# Fitting a minibinder to a Hyphomicrobiales nucleotidyltransferase

The site on this Hyphomicrobiales nucleotidyltransferase posed a problem of mixed chemistry. Leucine, isoleucine and valine side chains on a helix lay beside a strand bearing methionine and phenylalanine, with polar and charged groups around them. A binder had to cover the nonpolar surface while accommodating that rim.

Target sequence: MIDREEIILSLRRLQPRLRERGISRLAIFGSRARGNPRPDSDLDVLVDIKPETKFSLIDLVGISHIIGDELGLSANMFMRRSLEPGLANTIRPEIIEVFND

Starting minibinder, 72 residues: MSLYEQIYNLLMEALDNPEKALELYRRIAKLALENGNFPGTGRQIALLVKLAKRVYAIVKRQHGEAAADEFF

Backbone model:
Amino acid sequence: MIDREEIILSLRRLQPRLRERGISRLAIFGSRARGNPRPDSDLDVLVDIKPETKFSLIDLVGISHIIGDELGLSANMFMRRSLEPGLANTIRPEIIEVFND
Amino acid sequence: MSLYEQIYNLLMEALDNPEKALELYRRIAKLALENGNFPGTGRQIALLVKLAKRVYAIVKRQHGEAAADEFF
């Protein structure tokens, strides 16, 4: 099973491709960030978009494919700017920043 | 009906009617691209992405990678 450090390194290698697609900041959370995943656990991914970038649902699906293909994991995609306050508070202690432009 | 509900309903229709998946996928993509605002909250968006990936898989299986990747 891919471990947390391997996930982080792989996501950092994707940074140039993700930046081309409008991503300025990427973090992970959830069981894989906490270090207690099941083998079939998804990867919870939190992204920020570059200022003034037009960014649709289709773009986010594309990002999910890029991450999934690289890691062999299903990525659950979340936008930081759209997080419900309850969810934002719940995940705050477990967020691991992968890159921040 | 909100943009979230419109997209959700189309995705569910595509999953329930795989023979219409390409048609519905194109309608979903057009709707998403024509609207600059993202539909809904963090959990809602995550759900829509998850469902869209399932529809993508159906389109790719039935019509090939080029059809599935048309909007990326």
């Amino acid at each position: 099973m891919i471990d947390r450090e391997e996930i982080i390194l792989s996501l950092r290698r994707l940074q140039p491709r993700l930046r081309e697609r409008g991503i300025s900041r990427l973090a992970i959370f959830g069981s894989r960030a906490r270090g207690n995943p099941r083998p079939d656990s998804d990867l919870d991914v939190l992204v920020d978009i570059k200022p003034e970038t037009k960014f649709s649902l289709i773009d986010l699906v594309g990002i999910s494919h890029i991450i999934g293909d690289e890691l062999g994991l299903s990525a659950n995609m979340f936008m930081r700017r759209s997080l419900e306050p309850g969810l934002a508070n719940t995940i705050r202690p477990e967020i691991i920043e992968v890159f921040n432009d | 009906m909100s943009l979230y509900e419109q997209i959700y309903n189309l995705l569910m229709e595509a999953l329930d009617n795989p023979e219409k998946a390409l048609e519905l996928y194109r309608r979903i993509a057009k709707l998403a691209l024509e609207n600059g605002n993202f539909p809904g909250t963090g959990r809602q968006i995550a759900l829509l992405v998850k469902l869209a990936k399932r529809v993508y898989a159906i389109v790719k299986r039935q019509h090939g990678e080029a059809a599935a990747d048309e909007f990326f």

All structures and binding effects described here were computed, and none was measured. Each candidate was made from the running best and compared with it. Substitutions always refer to the binder.

## 1. A46L

A46L lowered predicted affinity. Alanine in the binder's third helix had rested against target F78. Leucine kept that contact and reached target N76, but binder R43 lost target L87 and binder V49 lost target M77. The extra bulk probably disturbed its neighbours' fit, and alanine stayed.

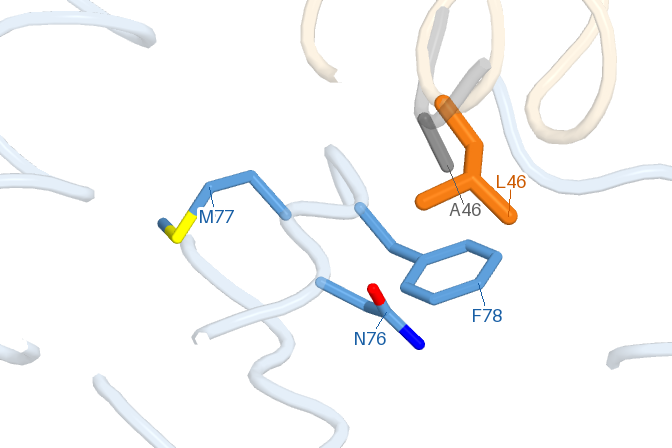
A46L beside target N76, M77 and F78, with the old side chain gray, the new one orange and target residues blue. Throughout, dashed lines are the polar contacts of just the one model drawn; the discussion ignores those that don't recur across predictions.

## 2. V49I

With V49I, the modelled interaction became much weaker. Valine in the third helix sat against target L60, V61 and M77, and isoleucine added L57. However, binder R43 lost its salt bridge to target E84, and binder K53 no longer packed against target S64. Even an extra methylene group may have crowded this spot, so valine remained.

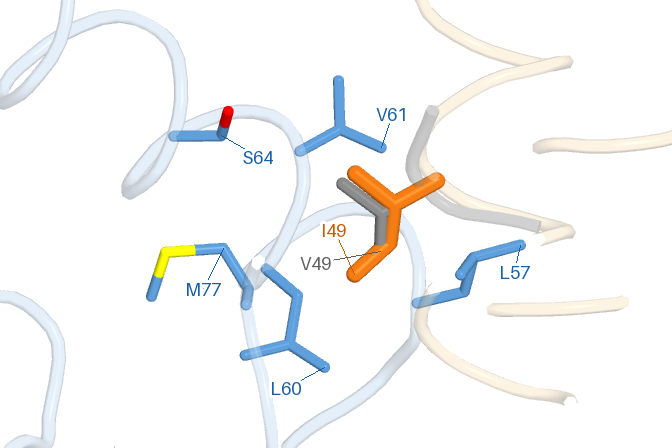
V49I with target L57, L60, V61, S64 and M77.

## 3. G36T

G36T increased predicted affinity and became the running best. The loop glycine had only grazed target F55, and threonine merely brushed F55 and R81, while binder R43 lost its salt bridge to target E84. These contacts did not explain the gain. Replacing a flexible glycine may have steadied the loop.

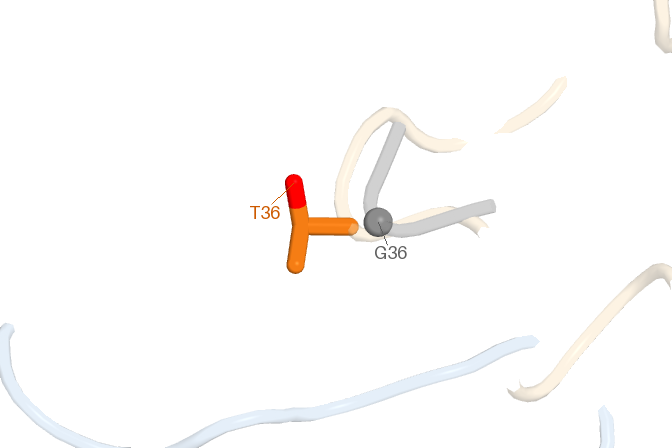
G36T, with no target residue near enough to be drawn.

## 4. A32S/T41K/V49Y

Computed binding fell sharply with A32S/T41K/V49Y, and the candidate was dropped. Serine in the second helix gave up alanine's contact with target I58, and lysine in the loop lost threonine's hydrogen bond to target E84. Tyrosine made new hydrogen bonds to target S64 and the A75 backbone, but binder I7, F38 and R43 all lost contacts. Crowding at position 49 would fit the V49I result, although any of these substitutions could have contributed.

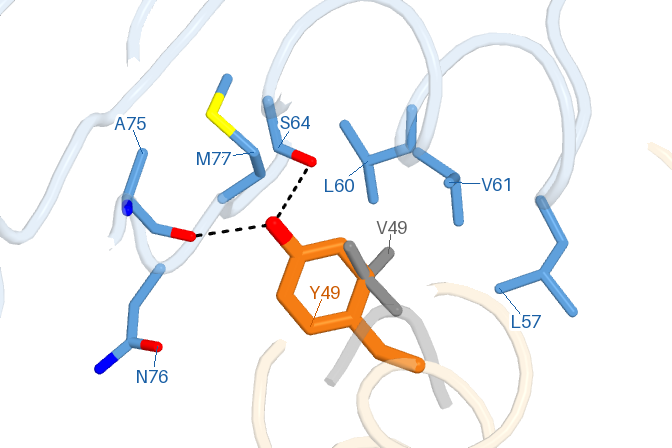
V49Y among target L57, L60, V61, S64, A75, N76 and M77.

## 5. G40T/R43Y/K50L

Predicted affinity was far lower for G40T/R43Y/K50L, which was discarded. Loop position 40 still only skimmed target S82. In the third helix, tyrosine preserved arginine's contacts with target E84 and L87, whereas leucine removed the salt bridge from K50 to target D42. Binder F38 also lost target F55 and L60. Removing positive charges near acidic target residues may have been costly.

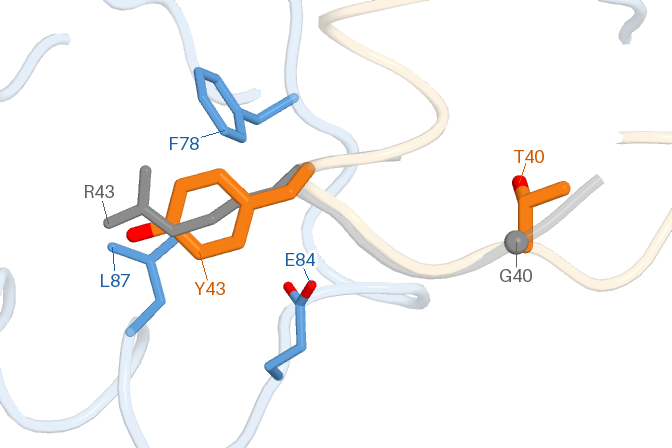
R43Y and G40T with target F78, E84 and L87.

## 6. F38L/I45M/F72E

F38L/I45M/F72E weakened the modelled interaction and was not kept. The loop's F38 had spanned target F55, S56, L57, L60 and M79, while leucine reached only M79 and R81. Methionine in the third helix exchanged target M79 for L57. At the C terminus, glutamate scarcely met target I58, V61, G62 and H65, which phenylalanine had covered. Reduced nonpolar coverage was a plausible cause.

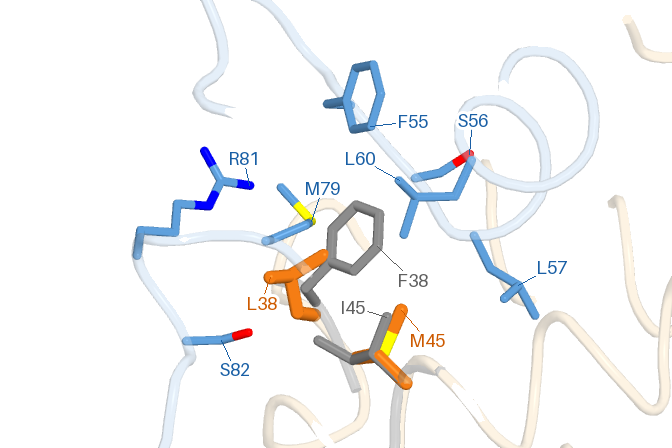
F38L and I45M near target F55, L57, L60, M79 and R81.

## 7. L33K/N37D/A52F

Computed binding went up with L33K/N37D/A52F, and all three substitutions were carried forward. In the second helix, leucine had hardly reached target S56, whereas lysine lay against I58, presumably using its hydrocarbon stem. Loop position 37 had no lasting contact before or after. In the third helix, phenylalanine covered target I58 and V61, where alanine had only grazed V61. Better burial of the target helix offered an explanation, though no single substitution could be credited.

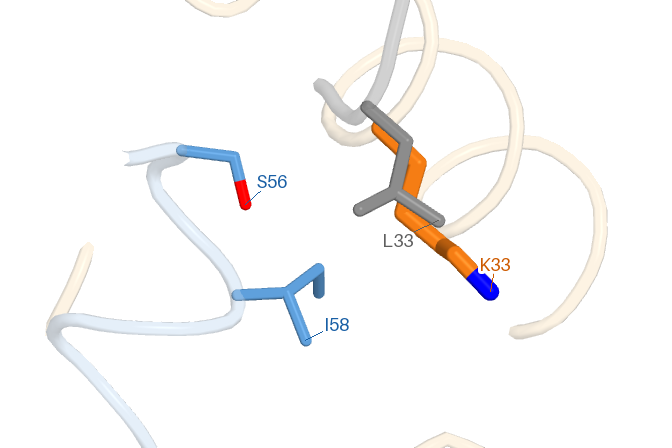
L33K beside target S56 and I58.

## 8. A32K/A46F/K50E

A32K/A46F/K50E brought a large decrease in predicted affinity and was set aside. The model could not place this binder reliably, so its new contacts were unknown. Previously, A32 had touched target L57 and I58, A46 had touched target F78, and K50 had paired with target D42. Bulk at either alanine site, or repulsion between glutamate and D42, might have been responsible.

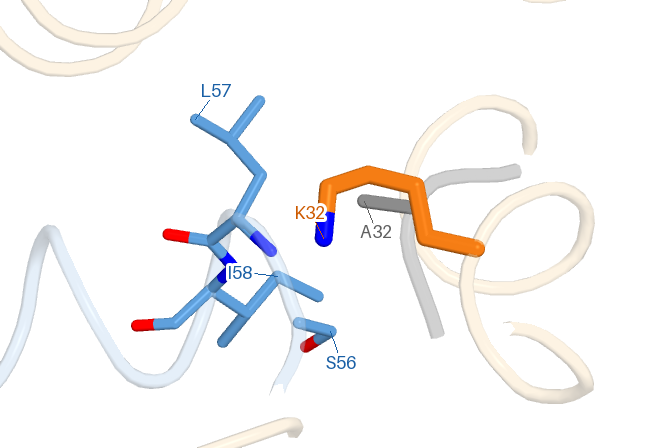
A32K with target S56, L57 and I58.

## 9. R43Q/K50R/F72D

Predicted affinity decreased with R43Q/K50R/F72D, leaving the running best in place. Glutamine kept the packing on target E84 and L87 but lacked the E84 salt bridge, which R43 had regained in the running best. Arginine at 50 hydrogen-bonded to target N76 instead of pairing with D42, so preserving the charge did not preserve the partner. Aspartate at 72 lost hold of the target helix. Any of these losses may have mattered.

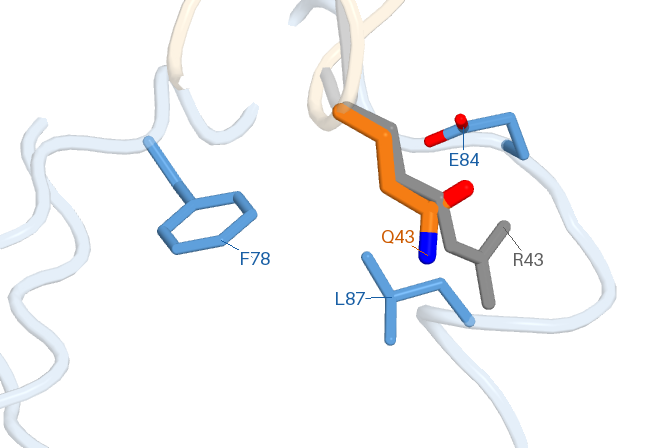
R43Q near target F78, E84 and L87.

## 10. Q44E

Q44E left predicted affinity essentially unchanged and was not adopted. Neither side chain at this third-helix position made a persistent target contact, so the added charge apparently had little to act on.

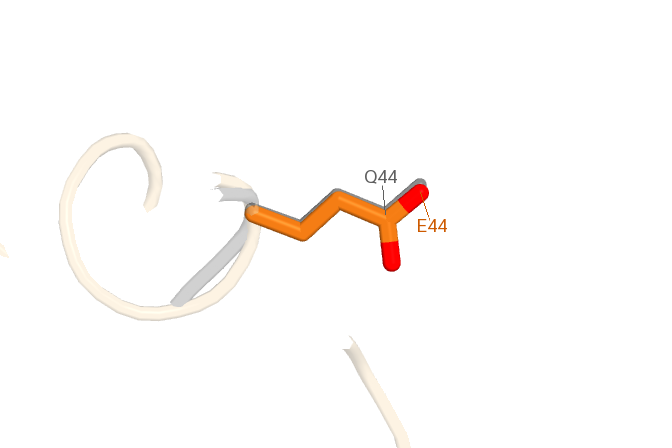
Q44E, with no target residue within drawing range.

## 11. G42N/A46D/L48F

The modelled interaction was much weaker with G42N/A46D/L48F, all in the third helix, and none was retained. Glycine had made backbone hydrogen bonds to target S82 and E84. Asparagine instead bonded to the backbone of target M79 and S82, and binder R43 lost its backbone bond to E84. Aspartate gave up target F78, while phenylalanine kept L57. A side chain at 42 may have disrupted the close backbone approach, and a charge at 46 probably suited the aromatic surface poorly.

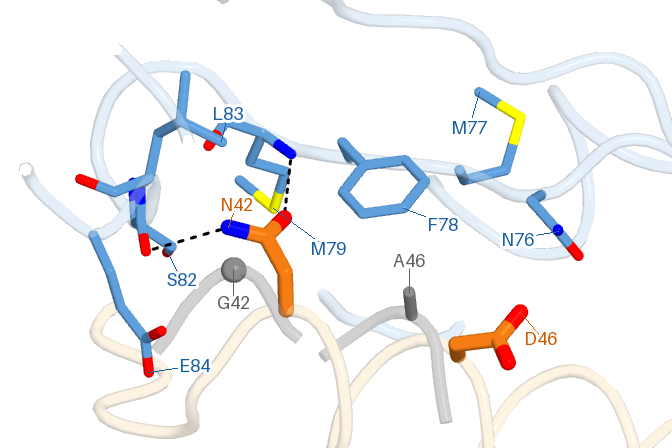
G42N and A46D with target N76, F78, M79, S82 and E84.

## 12. T36P

Computed binding held about level with T36P, so threonine stayed. In the running best, this loop residue touched target K54, and proline did the same. Both restrict the backbone more than glycine, consistent with loop shape mattering more here than threonine's hydroxyl.

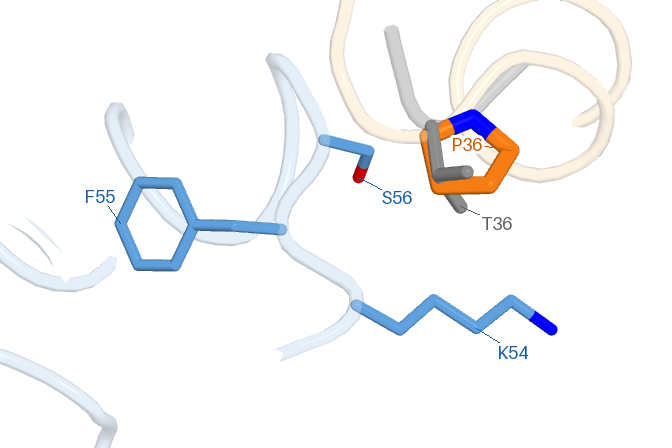
T36P beside target K54, F55 and S56.

## 13. F38V/V49S/F72M

F38V/V49S/F72M made little difference to predicted affinity and was not carried forward. Valine kept most of F38's contacts except target L60, serine only skimmed V49's former partners, and methionine retained just target V61. Meanwhile, binder T36 gained a backbone hydrogen bond to target F55, and binder D37 formed a salt bridge with target R81. These gains may have offset the thinner packing. Position 49 thus accepted a smaller residue, at least in this combination.

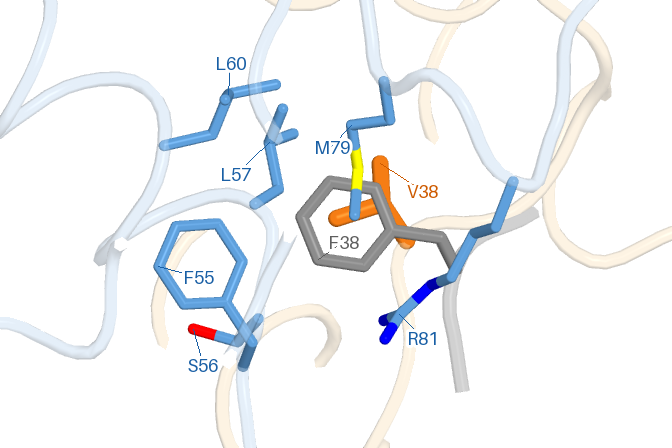
F38V with target F55, S56, L57, L60, M79 and R81.

## 14. E34S

With E34S, the modelled interaction was about as strong as before, and glutamate remained. This second-helix position had no stable target contact in either form, which probably explained its indifference to charge.

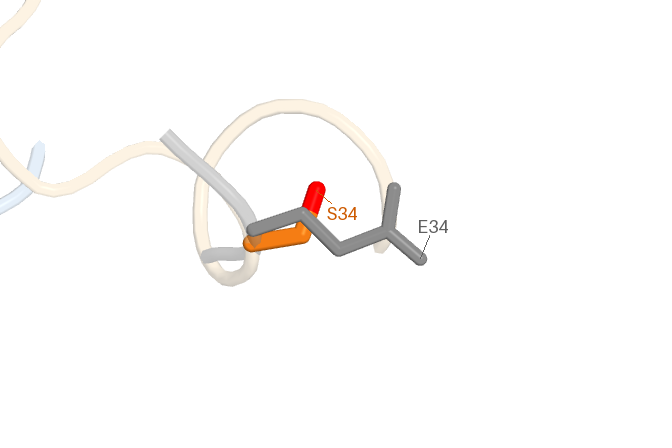
E34S, with no target residue close enough to show.

## 15. A32V/T36W/L48T

Predicted affinity was similar for A32V/T36W/L48T, and the running best stood. Each new side chain kept its predecessor's partners: target L57 and I58 for valine, K54 for tryptophan, and L57 for threonine. Binder D37 gained a salt bridge to target R81, while binder I7 and F38 lost nonpolar contacts. The changes may have cancelled, and the large tryptophan ring found no additional partner.

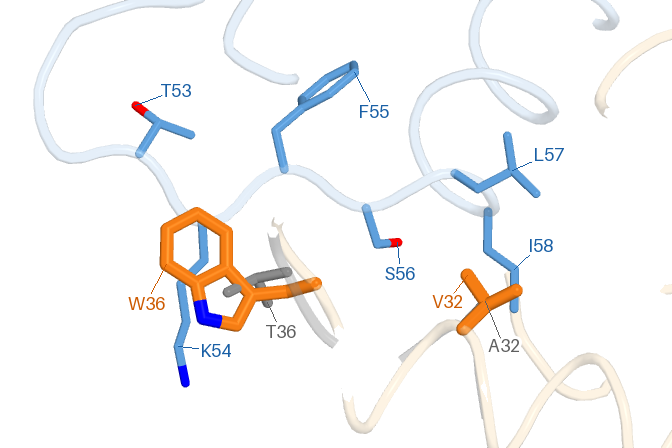
A32V and T36W alongside target K54, F55, S56, L57 and I58.

## 16. I7L

I7L had no clear effect on computed binding and was not kept. Isoleucine in the first helix had leaned on target L57, which leucine only brushed. That contact appeared dispensable, perhaps because other binder residues also covered L57.

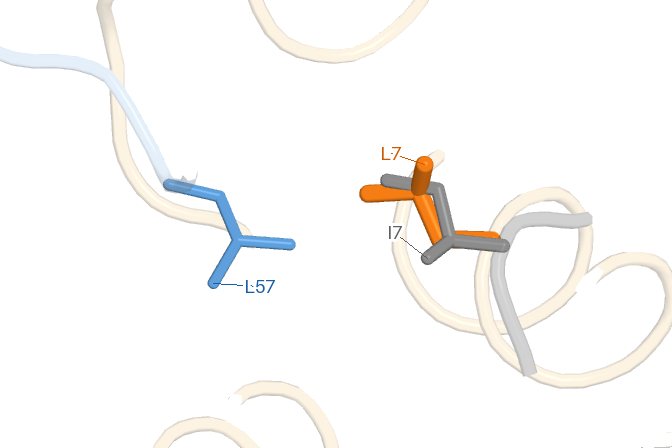
I7L next to target L57.

## 17. A32E/F38M/T41S

Computed binding went down with A32E/F38M/T41S, so the running best was unchanged. Glutamate kept alanine's contacts and added a hydrogen bond to the target L57 backbone. Methionine lost target F55 and L60, while serine preserved threonine's interactions with target E84. Elsewhere, binder K33 lost target I58, and binder G42 lost its backbone bond to E84. The new hydrogen bond apparently could not compensate for these losses and for a charge beside nonpolar residues.

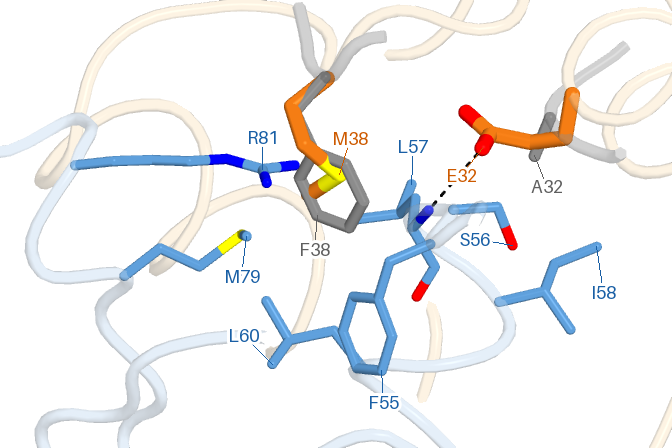
F38M and A32E with target F55, L57, I58, L60 and M79.

## 18. N35F

N35F strengthened the modelled interaction and became the running best. The loop asparagine had only grazed target S56. Phenylalanine packed against target L57, and both it and binder A32 formed backbone hydrogen bonds with that residue. Binder T36 moved from target K54 to S56, while binder R43 lost its backbone bond to target E84. The ring probably helped seat the loop where the backbones could pair.

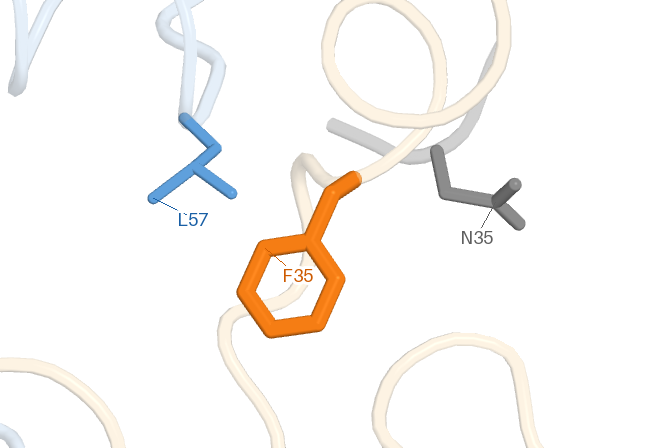
N35F beside target L57.

## What this target wants from a binder

The best design overall combined G36T, L33K/N37D/A52F and N35F. Its predicted affinity was far higher than that of the starting design, and its interface was modelled with confidence.

Final sequence: MSLYEQIYNLLMEALDNPEKALELYRRIAKLAKEFTDFPGTGRQIALLVKLFKRVYAIVKRQHGEAAADEFF

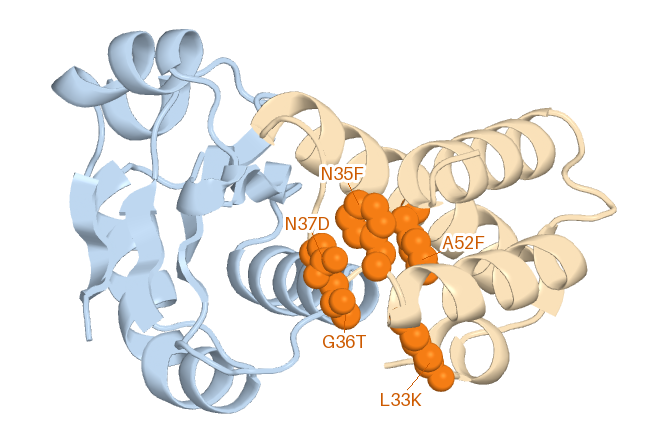
The final complex, with the target pale blue, the binder pale orange and side chains that differ from the start as orange spheres.

The predictions favored nonpolar coverage of target L57, I58 and V61. Binder F35, F38, F52 and F72 supplied aromatic surface, supported by A32, the stem of K33 and L48. Phenylalanine at 35 helped on its own, whereas F52 arrived in a group. Smaller nonpolar residues at 38 and 72 were tolerated in one combination, but both candidates with an acidic residue at 72 lost predicted affinity.

Small side chains were favored along the target strand and the adjoining surface: glycine at binder position 42 for backbone bonds to target S82 and E84, alanine at 46 against target F78, and nothing larger than valine at 49. The evidence against bulk was most direct at 46 and 49.

At the polar rim, the final model paired binder R43 with target E84, and binder K53 with target S64, S74 and the A75 backbone, although position 53 was never varied. Keeping K50 looked prudent, since every candidate replacing it fared worse, but those all carried other substitutions and its salt bridge was not among the final contacts. Binder position 36 did better with threonine than glycine and tolerated proline or tryptophan, while the substitutions at 7, 34 and 44 mattered little.

Overall, the predictions favored covering the exposed nonpolar helix and pairing backbones, while avoiding added bulk or charge where the fit was already close.